Engineer: Which surface of the target does this antibody Fv cover? The target is the chi subunit of DNA polymerase III from Neisseriales.

Target sequence: MTQIDFYHHVADPAGFACRLAATVIRHGERLTVLLADEAALAGFDTRLWSFPPQGFVPHVRLDDPLAAETPVLLTTALPATPVTGVLLNLSLGEPANFTAYPRILEIVGEDDAQLARARDVARAYKRAGLDTTYHDMAGR

Starting binder: VH: QVQLVQSGAEVKKPGASVKVSCKASGYRFRYSFMNWVRQAPGQGLEWMGEILAADGDTYYDEKFQGRVTMTRDTSISTAYMELSRLRSDDTAVYYCARSKLTFDGSFDYWGQGTTVTVSS VL: DIQMTQSPSFLSASVGDRVTITCRASQSIYSYLAWYQQKPEKAPKRLIYKASNLASGVPSRFSGSGSGTEFTLTISSLQPEDFATYYCQQSKDGPTTFGQGTKLEIK

This is the structural model for those sequences.
């Protein structure tokens, strides 16, 4: 059954997402990052190259020839055959075919649009019978 | 600690309106729903609707659609429930209750209740 | 709308008894069920969330179980302060709905 983790009170969602990607590398797991559009993907790619300033987070686009050997994958659309590993949802809604993924991470920023988006995404997960976990990141 | 403090008791005549307030403290008001639940004398709990504090979006039970209006003022962390065209069977205790965004939808904190009596 | 039916509506028991209250949903609500205790002239207090999780500050003699359509609240050894009305609530789908209540009286 898909595990859903919501991270709330996140002041810098892009920065937090980079920290999650670094954690995935440290633990030997794969992470697929779903972004809303190409502009968001390009912006996040830039953040990953500079995070941490002297660090390295190996990442490519999901359709890159090196995808199979790269721990962090970026995409704006999920393939029909689910990608293995953890999914980080940075798109505008719930992922397509989300019950096919063992774990999905959701980040909730502080503006009203992000709170409304989180409500709608959580409703989709609840309708599918998935259990969600609430993480309070205030002051972190 | 989380606290929900409601406005005082109201006595109304049939056809009037009532507006009950619920002032929240001890948490980030915008990051939750405020729910309104009523209980007629000797009866069970009846959910009326919810409001997302962040954007003011509401969802009402169909029974109250057209008579209830839920609003909030984030600058003073206060939610409001207004019920119009009151009838004697609207006599009840009205509660506000918080539920967390993206969690299970249960009500972890409740106001003390506001008694509304509708009589001619 | 999802209807919630509690049984029994009324229960009389002695201090020290094991008490079980049942809540049935008209369709699957998975584990999106909560239990509340309400004493006279007081607001309800949440006892259990997500069917089986004990809320903070609630004594361990209270427990919840079940999933899907059938749920139980158990008080393992009834205490005098447990004399109250108990409600279940489904929160899987809107509108959220309550059971009709179970009034627990001490013999």
């Amino acid at each position: 059954m898909t595990q859903i983790d919501f991270y709330h009170h996140v002041a810098d969602p892009a920065g937090f997402a980079c920290r999650l990607a670094a954690t995935v590398i440290r633990h030997g797991e794969r992470l697929t990052v779903l972004l809303a559009d190409e502009a968001a993907l390009a912006g996040f790619d830039t953040r990953l190259w500079s995070f941490p300033p002297q660090g390295f987070v190996p990442h490519v686009r999901l359709d890159d020839p090196l995808a199979a050997e790269t721990p962090v994958l970026l995409t704006t659309a999920l393939p029909a055959t689910p990608v293995t590993g953890v999914l980080l949802n940075l798109s505008l809604g719930e992922p397509a075919n989300f019950t096919a993924y063992p774990r999905i991470l959701e980040i909730v920023g502080e503006d009203d649009a992000q709170l409304a988006r989180a409500r709608d995404v959580a409703r989709a997960y609840k309708r599918a019978g998935l259990d969600t976990t609430y993480h309070d990141m205030a002051g972190r | 600690q989380v606290q929900l403090v409601q406005s005082g008791a109201e006595v109304k005549k049939p056809g009037a309106s009532v507006k009950v307030s619920c002032k929240a403290s001890g948490y980030r008001f915008r990051y939750s729903f405020m729910n309104w639940v009523r209980q007629a004398p000797g009866q069970g709990l009846e959910w009326m609707g919810e409001i997302l504090a962040a954007d003011g979006d509401t969802y009402y039970d169909e029974k109250f659609q057209g008579r209830v209006t839920m609003t909030r003022d984030t600058s003073i962390s206060t939610a409001y429930m207004e019920l119009s065209r009151l009838r004697s069977d609207d006599t009840a205790v009205y509660y506000c209750a918080r539920s967390k965004l993206t969690f299970d939808g249960s009500f972890d904190y409740w106001g003390q209740g506001t008694t509304v009596t509708v009589s001619s | 709308d999802i209807q919630m039916t509690q049984s029994p509506s009324f229960l009389s028991a002695s201090v020290g008894d094991r008490v079980t209250i049942t809540c049935r949903a008209s369709q699957s609500i998975y584990s999106y069920l909560a239990w509340y205790q309400q004493k006279p002239e007081k607001a309800p207090k949440r006892l259990i969330y997500k069917a089986s999780n004990l809320a903070s500050g609630v004594p361990s003699r209270f427990s919840g179980s079940g999933s899907g359509t059938e749920f139980t609240l158990t008080i393992s050894s009834l205490q005098p302060e447990d004399f109250a009305t108990y409600y279940c609530q489904q929160s899987k789908d809107g509108p959220t709905t309550f059971g009709q209540g179970t009034k627990l009286e001490i013999k």

Analyst: It covers a helix bearing Arg119, Arg123, Lys126 and Arg127, the neighbouring strand residues Phe6, His8 and Tyr134, and the surrounding loops. Every structure and binding effect here is computed, and none is measured. Binder residues carry HC or LC, for heavy or light chain, and unprefixed residues belong to the target. Numbering runs sequentially along each chain.

Engineer: The starting binder is our first parent, the best design so far. Does it attach better after HC Thr102→Leu?

Analyst: No, predicted binding is about as before. This CDR-H3 threonine sits among Phe6, His8, Ala118 and Ala122, hydrogen bonding to His8 and, through its backbone, to Thr132. Leucine gives up those bonds and Ala122 but reaches Tyr134, so nonpolar contact may offset the losses. The parent stays.

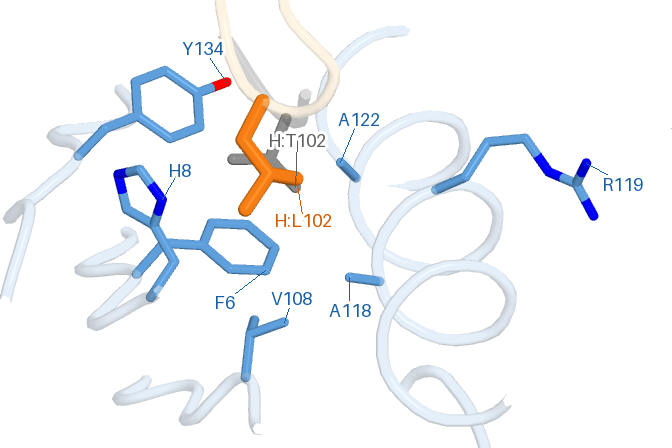
HC Thr102→Leu, with the old side chain gray, the new one orange, and target residues including Phe6, His8 and Tyr134 blue. Dashes in these pictures mark polar contacts in a single prediction; the discussion ignores those that don't recur across predictions.

Engineer: In which direction do HC Phe33→Tyr and HC Thr102→Val together push binding?

Analyst: Downward, in the prediction. Either ring at HC position 33, in CDR-H1, rests against Arg119. Valine is about threonine's size but lacks its hydroxyl, and it loses His8 and the Thr132 bond while gaining Tyr134. HC Arg30 also loses its bond to the Glu110 backbone. Those losses may matter, but neither substitution is isolated.

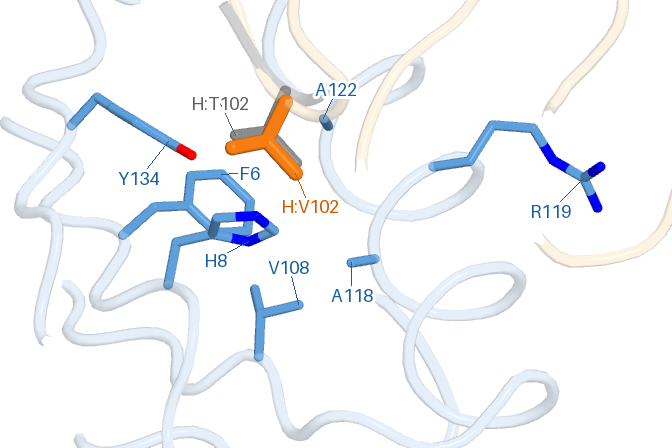
HC Thr102→Val, shown with target Phe6, His8, Ala118, Ala122 and Tyr134.

Engineer: If a mutant with HC Thr102→Leu and LC Tyr30→His were built, would it beat the parent?

Analyst: Probably not; it is predicted to fall short. In CDR-L1, the tyrosine lies against Ala128 and Gly129 at the helix's end, whereas the smaller histidine reaches only Gly129. The salt bridge from HC Asp55 to Arg119 also disappears. Since the leucine alone is neutral, the histidine, or its pairing with leucine, is the likely cost.

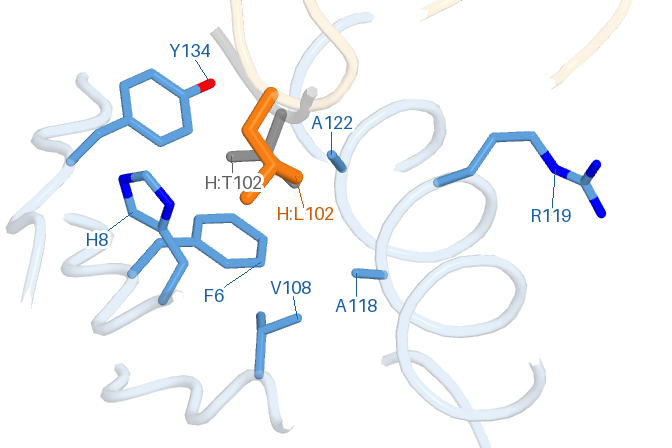
HC Thr102→Leu, shown with target Phe6, His8, Ala118 and Tyr134.

Engineer: With HC Leu52→Asp and LC Tyr30→Ser, does the binder become less sticky?

Analyst: Yes, it is predicted to be far less sticky. The parent's CDR-H2 leucine leans on Arg119, and its tyrosine covers Ala128 and Gly129. The mutant cannot be placed reliably, so its contacts are unknown. Aspartate might seem a natural partner for arginine, but both substitutions remove nonpolar surface, which may be the problem.

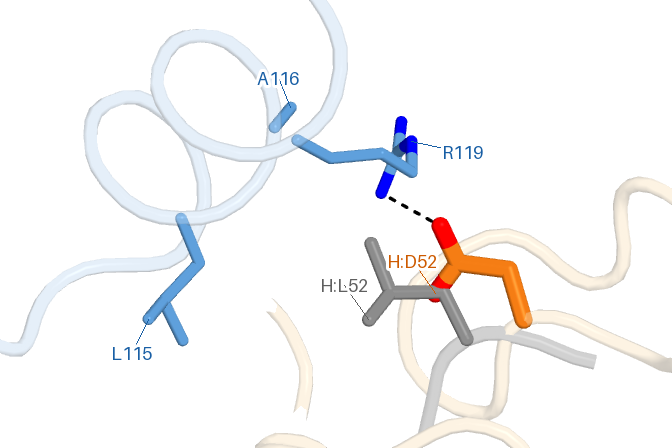
HC Leu52→Asp, shown with target Leu115, Ala116 and Arg119.

Engineer: Where does HC Leu52→Tyr land relative to the parent?

Analyst: Far below it in predicted binding. Tyrosine keeps the Arg119 contact, touches Leu115 and hydrogen bonds to that residue's backbone. Elsewhere some contacts form, while HC Tyr31 loses Glu110, HC Ala54 loses Asp112, and HC Leu101 loses Leu115. The larger ring may displace its neighbours, though the contacts do not explain so large a drop.

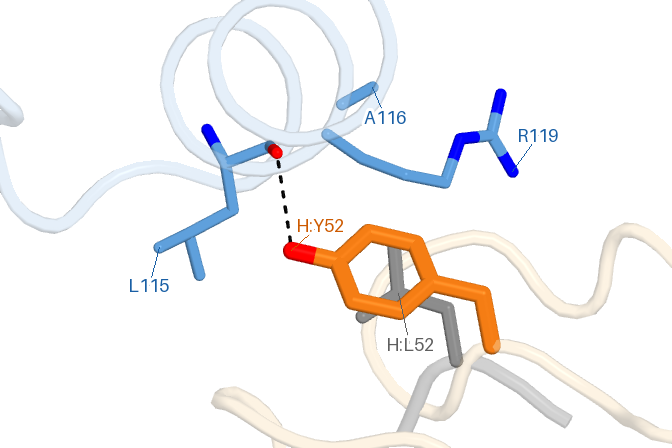
HC Leu52→Tyr, shown with target Leu115, Ala116 and Arg119.

Engineer: Does the binder attach better after HC Leu101→Ser and HC Phe103→Ser?

Analyst: No, it is expected to attach far less well. In the parent's CDR-H3, the leucine meets His8, Leu115 and Arg119, and the phenylalanine meets Tyr134. No trustworthy bound arrangement emerges for the mutant. Small polar serines probably cannot replace that hydrophobic packing, but either substitution could account for most of the loss.

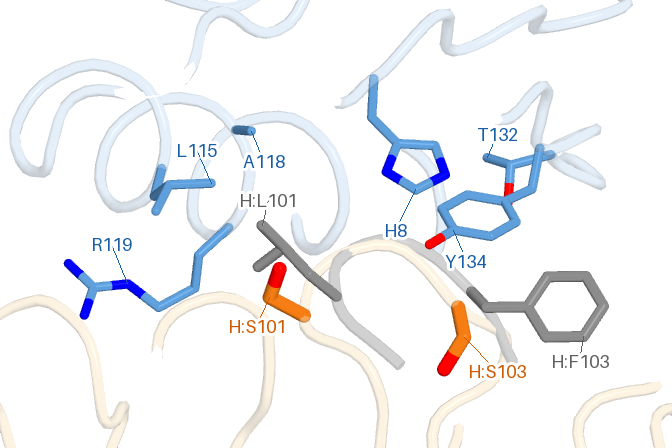
HC Leu101→Ser and HC Phe103→Ser, shown with target His8, Leu115, Arg119 and Tyr134.

Engineer: Which way do HC Phe33→Arg and HC Asp55→Ser push binding?

Analyst: Sharply downward, as computed. Both original residues engage Arg119, the ring by lying against it and the aspartate through a salt bridge. The mutant's placement is uncertain. Adding a positive charge while removing a negative one near Arg119 and Arg123 plausibly causes repulsion, though the separate effects are unknown.

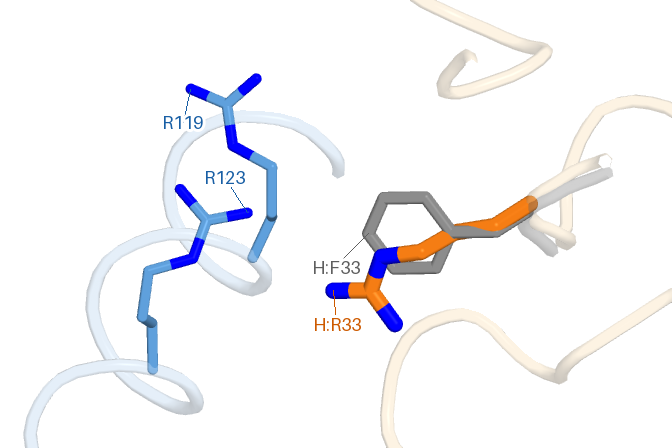
HC Phe33→Arg, shown with target Arg119 and Arg123.

Engineer: Would a mutant carrying HC Thr102→Phe and LC Lys50→Asn beat the parent?

Analyst: Probably not; it is predicted to fall far short. The CDR-L2 lysine pairs with Asp131 and hydrogen bonds to the Thr132 backbone. Asparagine cannot supply that charge, and phenylalanine has no hydroxyl to offer His8. Either could hurt, but without a dependable model of this complex, that remains an inference.

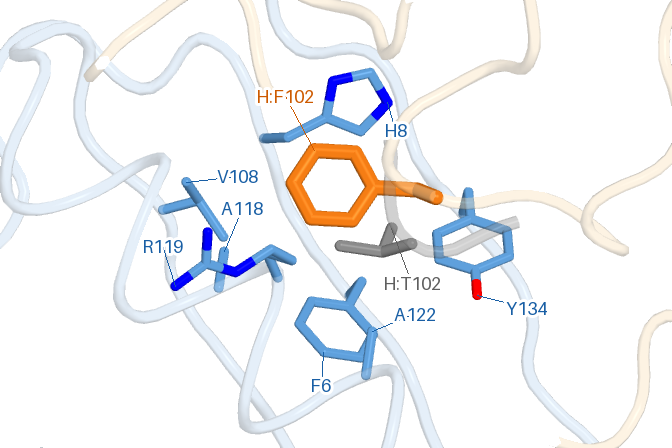
HC Thr102→Phe, shown with target Phe6, His8, Ala122 and Tyr134.

Engineer: Is the binder less sticky with HC Ala54→Val and HC Thr102→Phe?

Analyst: Yes, less sticky by prediction. Valine touches Asp112 and Leu115, just as alanine does. Phenylalanine reaches Val108, Leu115 and Tyr134 but gives up threonine's hydrogen bonds. HC Arg28 and HC Tyr31 lose Glu110, although CDR-L3 gains Arg127. The added bulk may shift how the binder sits. The parent is still the starting design.

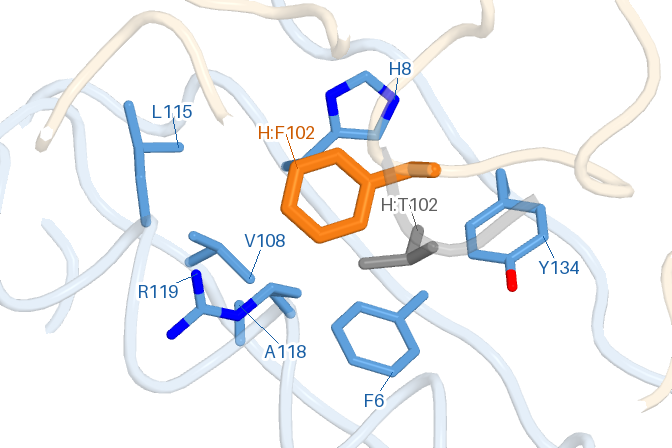
HC Thr102→Phe, shown with target Phe6, Val108, Leu115 and Tyr134.

Engineer: Where does LC Lys92→Leu land against that parent?

Analyst: Above it in predicted binding, so it becomes the new parent. The CDR-L3 lysine only grazes Lys126 and Arg127, both positive like itself. Leucine settles against Lys126, and neighbouring LC Asp93 gains a salt bridge to Arg127. Removing the charge probably eases repulsion, while leucine suits the hydrocarbon stem of the target's lysine.

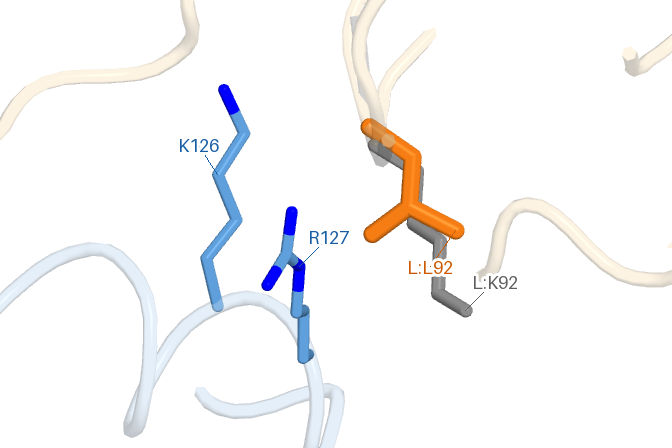
LC Lys92→Leu, shown with target Lys126 and Arg127.

Engineer: Does adding HC Asp55→Gly make the binder attach better?

Analyst: Yes, it is predicted to attach better, and the substitution is carried forward. The aspartate's salt bridge to Arg119 goes, and glycine merely brushes Asp112. However, HC Asp57, already paired with Arg119, now also nestles against it, and HC Arg28 gains a salt bridge to Asp136. Glycine's flexibility may let CDR-H2 fit more comfortably.

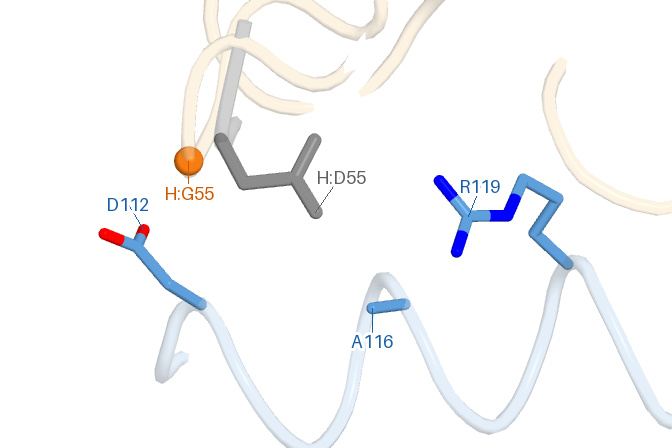
HC Asp55→Gly, shown with target Asp112, Ala116 and Arg119.

Engineer: On this updated parent, in which direction do HC Ala54→Val and HC Thr102→Phe push binding?

Analyst: Downward again, in the prediction, so the parent stays. Valine finds no new partner. Phenylalanine gains Val108, Leu115 and Tyr134 but loses Phe6, Ala122 and threonine's hydrogen bonds, and LC Lys50 loses its bond to Thr132. The pair may be too bulky in either background, though neither substitution can be blamed alone.

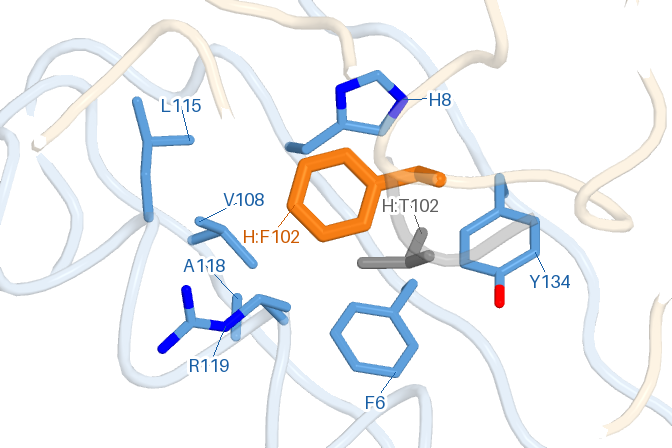
HC Thr102→Phe, shown with target His8, Val108, Leu115 and Tyr134.

Engineer: Assuming the LC Asp93→Tyr mutant were built, would it beat the parent?

Analyst: Probably not; its computed binding is far worse. The aspartate forms a salt bridge with Arg127, which a neutral tyrosine cannot do. The mutant has no reliable bound position, so lost charge pairing is a likely reason, with crowding by the ring also possible. The aspartate stays.

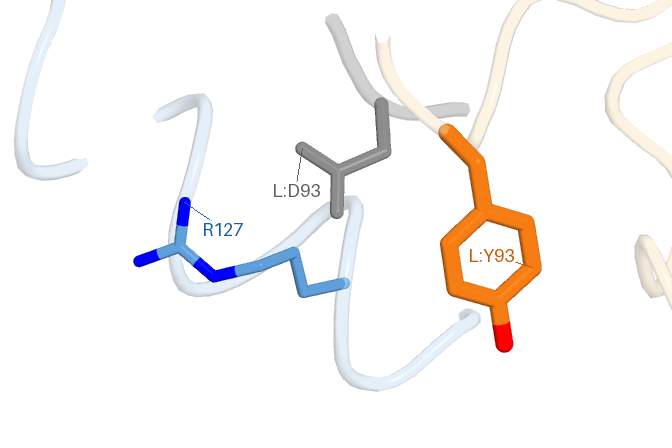
LC Asp93→Tyr, shown with target Arg127.

Engineer: With HC Thr102→Leu and HC Phe103→Gly, does the binder become less sticky?

Analyst: No, it is predicted to be stickier, and both substitutions are kept. Leucine gives up threonine's hydrogen bonds and lies against Phe6, His8 and Tyr134. In this parent the phenylalanine only skims Lys126 and Thr132, and glycine likewise makes little contact. HC Phe33 gains Arg123 and LC Tyr30 gains Arg127, while some contacts go, including LC Tyr32's bond to Leu130. Leucine alone is neutral in the starting design, so glycine may help the loop accommodate it, but the different parents leave the credit unresolved.

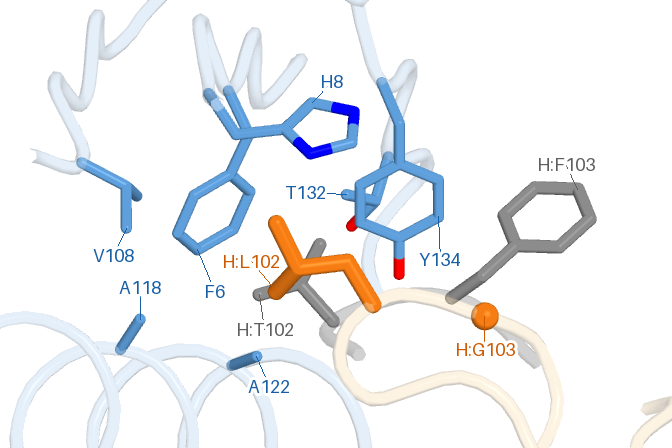
HC Thr102→Leu and HC Phe103→Gly, shown with target Phe6, His8, Thr132 and Tyr134.

Engineer: Which design ranks highest overall?

Analyst: The one combining HC Asp55→Gly, HC Thr102→Leu, HC Phe103→Gly and LC Lys92→Leu. It is predicted to bind far better than the start, and its interface is modelled with confidence.

Final sequence: VH: QVQLVQSGAEVKKPGASVKVSCKASGYRFRYSFMNWVRQAPGQGLEWMGEILAAGGDTYYDEKFQGRVTMTRDTSISTAYMELSRLRSDDTAVYYCARSKLLGDGSFDYWGQGTTVTVSS VL: DIQMTQSPSFLSASVGDRVTITCRASQSIYSYLAWYQQKPEKAPKRLIYKASNLASGVPSRFSGSGSGTEFTLTISSLQPEDFATYYCQQSLDGPTTFGQGTKLEIK

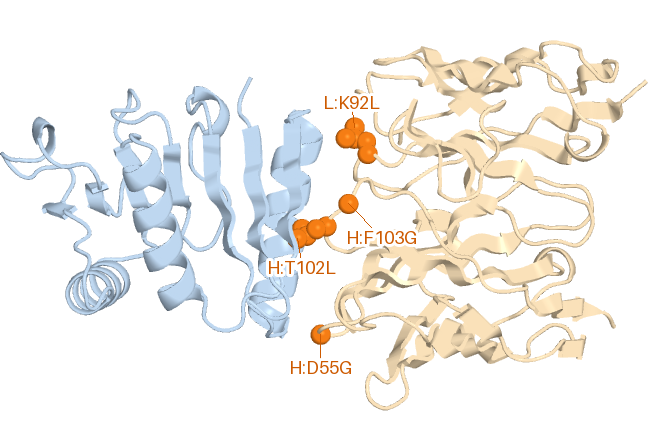
The whole final complex, with the target pale blue, the binder pale orange, and side chains that differ from the start as orange spheres.

Engineer: What does this target want from a binder?

Analyst: Along the positively charged helix, the predictions favor well-placed acids alongside nonpolar side chains. HC Asp57 pairs with Arg119, HC Glu50 with Arg123, and LC Asp93 with Arg123 and Arg127. HC Phe33, HC Leu52 and HC Leu101 surround Arg119, LC Leu92 and LC Tyr32 meet Lys126, and LC Tyr30 covers the helix's end. Not every salt bridge is needed, since glycine outranks aspartate at HC position 55. Positive charge fits near acidic residues, as with HC Arg30 at Asp112. Over the strands, the favored combination is leucine at HC position 102 beside glycine at 103.

The predictions argue against lysine at LC position 92, and against tyrosine at HC position 52 or LC position 93. On evidence from paired substitutions only, they also disfavor making the binder more positive near Arg119, shrinking LC Tyr30, placing serines at HC positions 101 and 103, and putting phenylalanine at HC position 102, even where it reaches more of the target.